Sequence changes in a nanobody against a Brevibacillus borstelensis alpha/beta hydrolase

The target is an alpha/beta hydrolase from Brevibacillus borstelensis, and the sequence used here may be only one domain of it. The binder is a nanobody of 113 residues. No binding was measured for any of this: structures and effects alike are computed predictions. Residues are numbered sequentially along each chain, so the nanobody numbers are not Kabat or IMGT positions.

Target sequence: MLQDVQAVVRHVLADQPRKQLLFIGKSIGTLPIVSGFGESMLPSEASAILLTPLLNQEGFAESLLACKQNMYLVTGTADHYYHSETIEQIRDKHANIELDIVPNADHSLEIPFDTTVSLETLQQVFSGISRFTSDTLRSDNSR
Starting nanobody: EVQLVESGGGVVQPGGSLRLSCVASRIDYRLDIAAWYRQTPGNQRDWLATIILEDMTNYADSVKGRFTVSRDNAKNTVYLQMNSLRPEDTALYYCRDFIGDYWGQGTLVTVSS

Predicted complex (target, then binder):
Amino acid sequence: MLQDVQAVVRHVLADQPRKQLLFIGKSIGTLPIVSGFGESMLPSEASAILLTPLLNQEGFAESLLACKQNMYLVTGTADHYYHSETIEQIRDKHANIELDIVPNADHSLEIPFDTTVSLETLQQVFSGISRFTSDTLRSDNSR
Amino acid sequence: EVQLVESGGGVVQPGGSLRLSCVASRIDYRLDIAAWYRQTPGNQRDWLATIILEDMTNYADSVKGRFTVSRDNAKNTVYLQMNSLRPEDTALYYCRDFIGDYWGQGTLVTVSS
Repeated sequence: MLQDVQAVVRHVLADQPRKQLLFIGKSIGTLPIVSGFGESMLPSEASAILLTPLLNQEGFAESLLACKQNMYLVTGTADHYYHSETIEQIRDKHANIELDIVPNADHSLEIPFDTTVSLETLQQVFSGISRFTSDTLRSDNSR
Repeated sequence: EVQLVESGGGVVQPGGSLRLSCVASRIDYRLDIAAWYRQTPGNQRDWLATIILEDMTNYADSVKGRFTVSRDNAKNTVYLQMNSLRPEDTALYYCRDFIGDYWGQGTLVTVSS
């Protein structure tokens, strides 16, 4: 859990200055982000990047699906926390969660025994993260 | 490894004020995202207020305008200033470090009418 959560703050210059907050969590570090959003202890205008979240753990999926914040969720289909039912629910009813599903990637977002494909996979994941981060941290959002 | 220690609880009359403090046991451990909760018997902990980094704050509707969360980075201390206290504010008050998910043991606040 320690060091698995990061916050990025951008100061928004407006009549009522607001900072844009982006949380980044991986694996068990996604738990406090999702619970903080669900309890309203974290700001409603915050966003998150969830890397390899614990999708098949009892309670986590329920908390995740209750969140209203914009989130980018990265998971591998070979990750033992992968849960296809939760993914389908997100696709069907939860437009606030953008999915980056990485075929055959494990919990480290690697494809075992294939270093070249693993590097290409990480490049695609980082590209998606970069786009989401850029969209989230722009100061054109008054919500 | 890290303990949070709350202090400042006590008995006050309605309309009174108290300031709670929260410190981490390690001098080098920074409370970058800290929150205050309270709990009454038989109930789960209720979130009250959060302070994020230097100056971003967020409050539950039930305490907005009466409670203020703040920090003193030189002392690595987070505060909860509670004004206009009511009997329903009687509870055990907890400090939480969000990043490490550490909790204190709580400090009791009693508002007696």

In its modelled pose, the starting design uses all three CDRs, with CDR2 making most of the contacts. Ile52 sits against the target's Leu21 and Pro43, Leu53 against Val9, and Met56 against Lys19 and Leu21. Asp55 forms a salt bridge with Lys19, while Thr50 and Asn58 hydrogen-bond to the backbone of Met41 and Ser40. From CDR1, Ile33 touches Phe23. From CDR3, Phe98 packs against Phe23, Pro32, Met41 and Leu42. Framework Trp47 covers Ser40 and Met41. The surface is therefore largely greasy, with a positive charge at Lys19. Each variant below is built on the current lead, which at first is this starting design.

The first variant carries two mutations, Met56Asp in CDR2 and Ile99Tyr in CDR3. With the current lead as the baseline, the pair is predicted to lower affinity for the target by a large margin, so the lead stands. Met56 had been packing on the target's Lys19 and Leu21; Ile99 had no steady contact. The model gives no trustworthy placement for either new side chain. Asp might have suited Lys19, but it is small and charged and probably cannot replace Met against Leu21. The two effects can't be separated here.

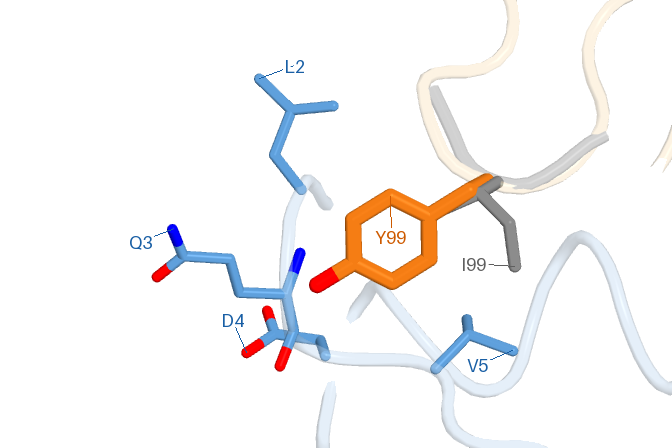
Ile99Tyr laid onto the earlier design's pose, with the old side chain in gray, the new one in orange and the target's Leu2, Gln3, Asp4 and Val5 in blue. Dashes in these pictures mark polar contacts in a single prediction; the text goes by what most predictions agree on, which may be fewer bonds.

Next comes Asn58His, at the end of CDR2. With this mutation, the predicted affinity of the binder for the target stays about where it was, and the lead is unchanged. Asn58 hydrogen-bonds to the backbone of the target's Ser40. His58 keeps that bond, adds one to the backbone of Leu42, and packs on Met41, Leu42 and Pro43. Meanwhile the binder's Phe98 loses its contact with Pro32, which may offset some of the gain.

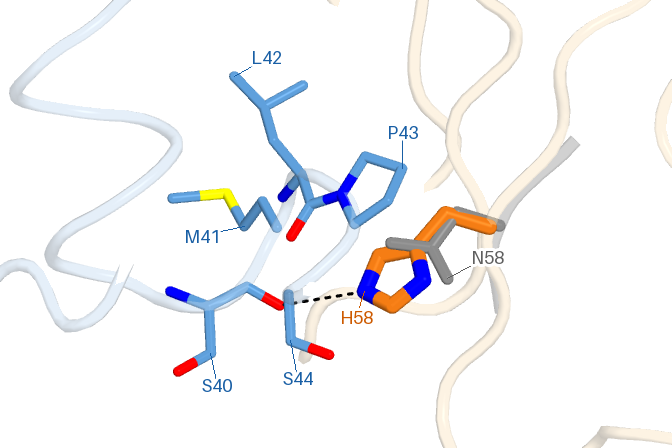
Asn58His, shown with the target's Ser40, Met41, Leu42, Pro43 and Ser44.

Leu53Pro changes another CDR2 position. As a variant of the current lead, it is predicted to be a much weaker binder of the target, and it is not kept. Leu53 packs on the target's Val9, and the model cannot place Pro53 with any confidence. Proline restricts the backbone, so a likely reason is that it disturbs a loop whose neighbours carry many of the contacts.

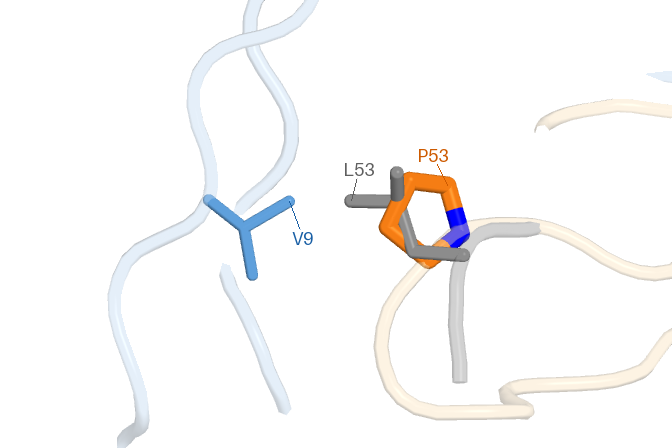
Leu53Pro laid onto the earlier design's pose, with the target's Val9.

Another double variant combines Leu53Met and Asn58Lys, both in CDR2. Against the current lead, the combination is expected to lower affinity sharply, and the lead holds. Leu53 had its contact with Val9, and Asn58 its hydrogen bond to the Ser40 backbone; neither replacement has a reliable modelled position. Met is a fairly mild swap for Leu, so the long, positively charged Lys is the more obvious suspect, but the pair doesn't prove it.

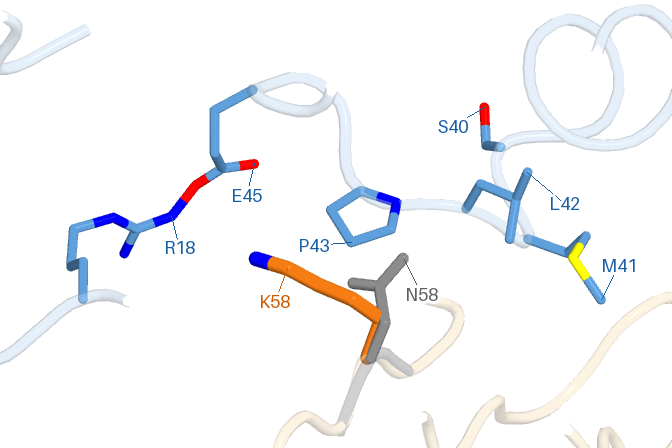
Asn58Lys laid onto the earlier design's pose, with the target's Arg18, Ser40, Met41, Leu42, Pro43 and Glu45.

Now Met56Phe and Asn58His go in together. With both mutations, the predicted affinity of the binder for the target rises, and this variant becomes the current lead. Phe56 keeps Met56's contacts with Lys19 and Leu21 and adds Gln20. His58 retains the hydrogen bond to the Ser40 backbone and packs on Met41, Leu42 and Pro43. Ile52 also picks up Phe23, and Asp55 now packs on Lys19. Since Asn58His alone changed little, the gain probably needs Phe56, whose flat aromatic ring offers a broad surface to this patch, though it may depend on the pairing.

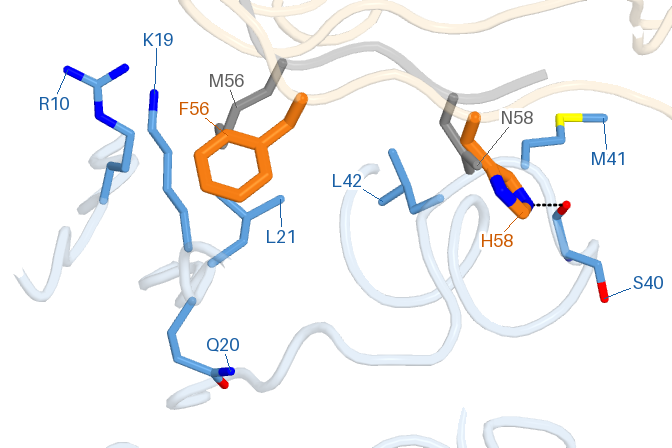
Asn58His and Met56Phe, with the target's Arg10, Lys19, Gln20, Leu21, Ser40, Met41 and Leu42.

Arg30Ser is a CDR1 mutation. As a variant of the current lead, it is predicted to be an about equally effective binder of the target, so nothing is carried forward. Neither Arg30 nor Ser30 has a steady contact with the target, which fits the flat result: removing a charge that isn't engaged should cost little.

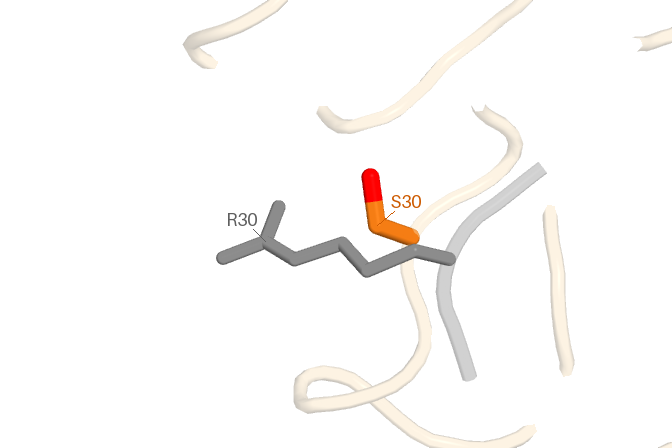
Arg30Ser, with no target residue close enough to be drawn.

The following variant joins Phe56Glu in CDR2 with Ile99Leu in CDR3. Relative to the current lead, it is predicted to lower affinity for the target by a large margin, and it is dropped. Phe56 packs on the target's Lys19, Gln20 and Leu21, whereas Ile99 has no steady contact. Neither new side chain is placed reliably. Glu could in principle attract Lys19, but it gives up the aromatic surface over Leu21, which is the likelier source of the loss.

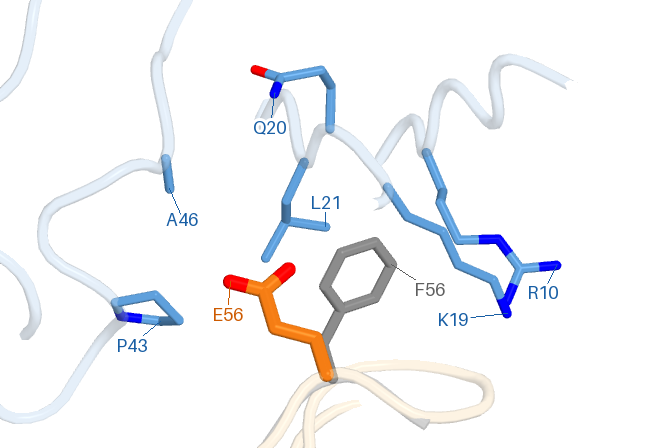
Phe56Glu laid onto the earlier design's pose, with the target's Arg10, Lys19, Gln20, Leu21, Pro43 and Ala46.

Asp55Pro is tested alone. With this mutation, the predicted affinity of the binder for the target falls steeply, and the current lead remains. Asp55 both packs on the target's Lys19 and forms a salt bridge with it. Pro55 has no dependable modelled position, and it has no charge with which to pair with Lys19, which is probably a large part of the problem.

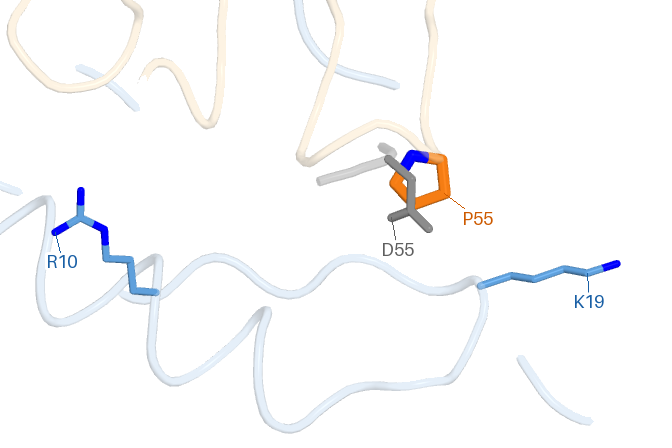
Asp55Pro, with the target's Arg10 and Lys19.

Phe56Tyr comes together with Ile99Leu. As a variant of the current lead, the pair is predicted to bind the target about equally well, and the lead is kept. Tyr56 packs on the target's Lys19, Leu21 and Pro43 and hydrogen-bonds to Glu45, while contact with Gln20 goes. Leu99 packs on Ala7 and Pro32, where Ile99 had nothing steady, but Asp55 no longer packs on Lys19. Tyr keeps the aromatic ring, which may be why it is tolerated.

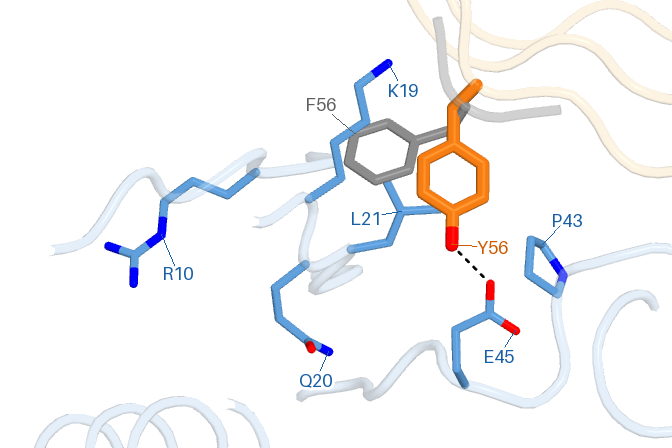
Phe56Tyr, with the target's Arg10, Lys19, Gln20, Leu21, Pro43 and Glu45.

Ile33Trp in CDR1 and Phe98His in CDR3 are combined next. Compared with the current lead, they are predicted to lower affinity greatly, so they are not adopted. Ile33 packs on the target's Phe23, and Phe98 on Met41 and Leu42. The model is unsure where either replacement sits. Trp may be too bulky for its spot, and His is more polar than Phe against a greasy patch, but the two can't be told apart.

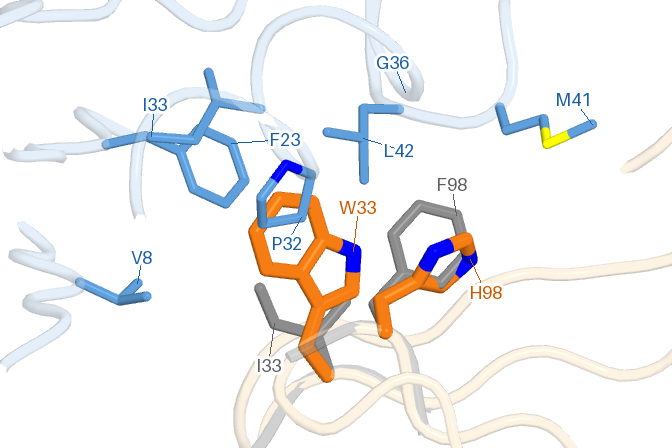
Ile33Trp and Phe98His laid onto the earlier design's pose, with the target's Val8, Phe23, Pro32, Ile33, Gly36, Met41 and Leu42.

Leu53Val in CDR2 is paired with Arg96Leu in CDR3. With these two mutations, the predicted affinity of the binder for the target drops heavily, and the current lead stays. In this lead Leu53 has no steady contact, and Arg96 only grazes the target's Met41. Neither new residue is confidently placed. So little contact is at stake that the contacts don't explain so large a loss.

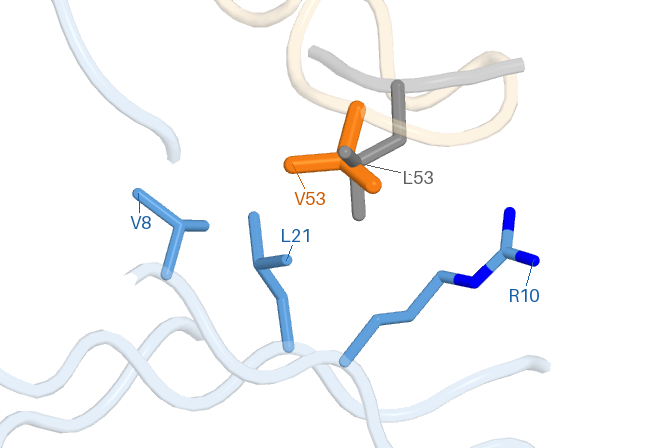
Leu53Val laid onto the earlier design's pose, with the target's Val8, Arg10 and Leu21.

Ile99Tyr returns, this time alone. As a variant of the current lead, it is predicted to be a plainly weaker binder of the target, and it is set aside. Ile99 has no steady contact, and Tyr99 makes only slight ones with the target's Ala7 and Val8. The larger, more polar side chain seems to find too little to pack against to pay for its size.

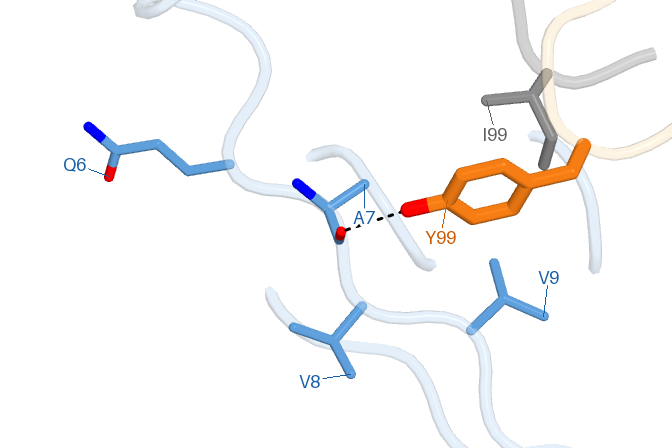
Ile99Tyr, with the target's Gln6, Ala7, Val8 and Val9.

Leu53Asp puts an acid at a position already tried with other residues. Measured against the current lead, it is predicted to lower affinity for the target by a large margin, and the lead stands. Leu53 has no steady contact to lose, and Asp53 isn't reliably placed, so the contacts say little. One possible cause is the added negative charge right beside the binder's own Glu54 and Asp55.

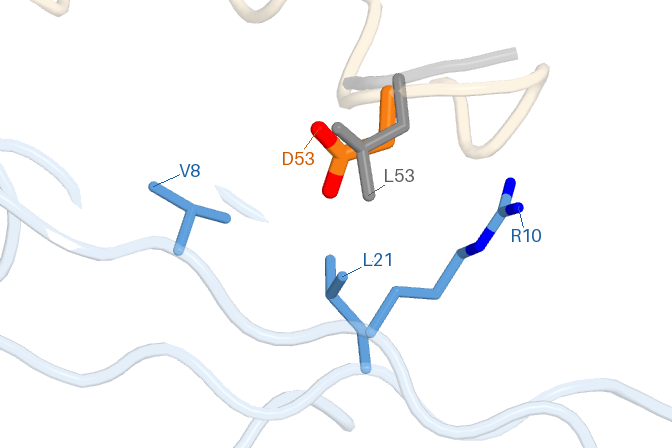
Leu53Asp laid onto the earlier design's pose, with the target's Val8, Arg10 and Leu21.

Phe56Leu keeps position 56 greasy but removes the ring. With it, the predicted affinity of the binder for the target falls plainly, and Phe56 stays in the lead. Leu56 still packs on the target's Lys19 and Leu21 and adds Val9, but loses Gln20. Ile99 gains Val5, while Ile52 loses Phe23 and Asp55 loses its packing on Lys19. The smaller, non-aromatic side chain probably covers this patch less well.

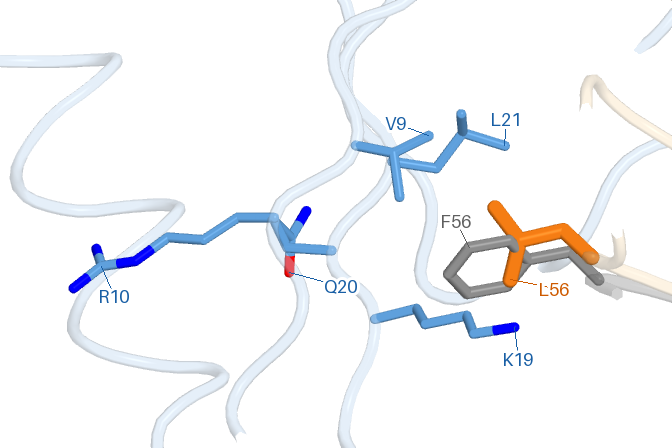
Phe56Leu, with the target's Val9, Arg10, Lys19, Gln20 and Leu21.

Gly100Asn is a single CDR3 mutation. As a variant of the current lead, it is predicted to be a stronger binder of the target, and it becomes the new lead. Gly100 has no steady contact; Asn100 makes a light one with the target's Gln6. Next to it, Ile99 now packs on Pro32, although Asp55 loses its packing on Lys19. Asn's polar side chain suits a polar neighbour like Gln6, but such a light touch explains the gain only in part.

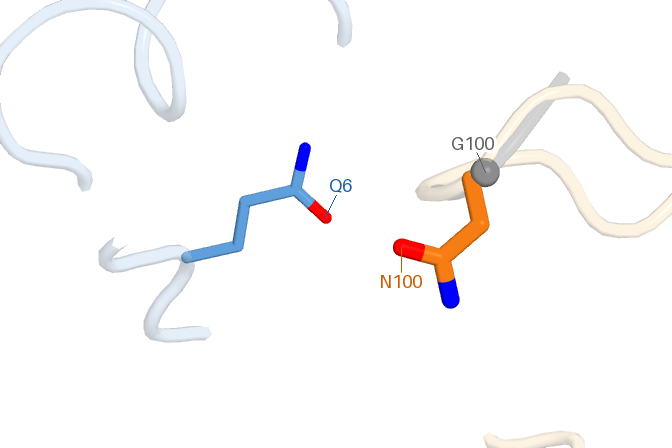
Gly100Asn, with the target's Gln6.

The last variant replaces two aromatics, Phe56Ile in CDR2 and Phe98Ile in CDR3. Set against the current lead, it is predicted to lower affinity for the target drastically, and it is rejected. Phe56 packs on the target's Arg10, Lys19, Gln20 and Leu21, and Phe98 on Pro32, Gly36, Met41 and Leu42. Neither Ile keeps a steady contact, and the whole pose shifts. His58 loses its hydrogen bond to the Leu42 backbone, Ile52 loses Leu42, and Ile99 loses Pro32. Ile is greasy too, so the missing aromatic surface is the likely cause, but the shares of the two positions are unknown.

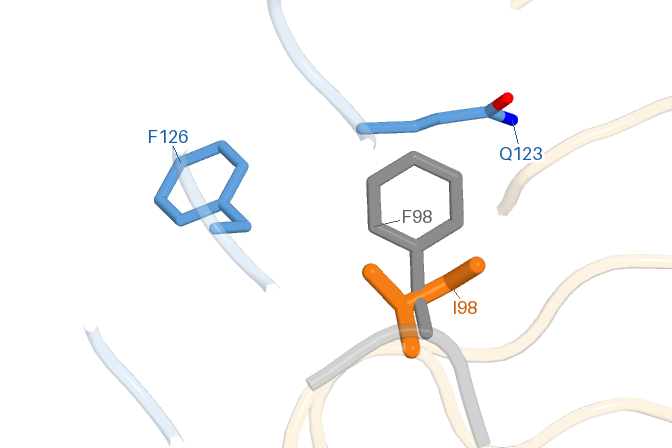
Phe98Ile, with the old binder laid onto the new pose and the target's Gln123 and Phe126 drawn.

The overall best is therefore the starting design with Met56Phe, Asn58His and Gly100Asn. It is predicted to bind far better than the start, though confidence in its modelled interface is only moderate.

Final nanobody: EVQLVESGGGVVQPGGSLRLSCVASRIDYRLDIAAWYRQTPGNQRDWLATIILEDFTHYADSVKGRFTVSRDNAKNTVYLQMNSLRPEDTALYYCRDFINDYWGQGTLVTVSS

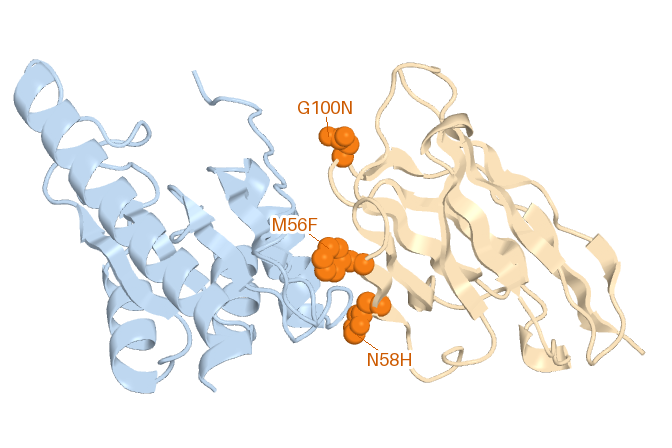
The whole final complex, with the target in pale blue, the binder in pale orange and the side chains that differ from the start as orange spheres.

What does this target want from a binder? The predictions favor an aromatic side chain at position 56, over Lys19, Gln20 and Leu21. Phe does best, Tyr holds level alongside Ile99Leu, and Leu is weaker. Asp, Glu and Ile all came with a second mutation, but each of those variants falls badly. At 98, keep Phe against Pro32, Met41 and Leu42; His and Ile appear only in losing pairs, so that advice is less certain. Keep an acid at 55 to pair with Lys19, and avoid Pro there.

Position 58 favors a side chain that can hydrogen-bond to the Ser40 backbone. His does this and also packs on Met41, Leu42 and Pro43, while Lys is doubtful. Leave Leu53 alone: Pro and Asp each cost a great deal, and Met and Val fail in pairs, even though the contacts don't show why. At 99, a medium-sized greasy residue looks safer than Tyr, and Asn is favored over Gly at 100. Position 30 appears free to vary, at least to Ser. Ile33 is best kept against Phe23, since its only replacement, Trp, was tried in a losing pair.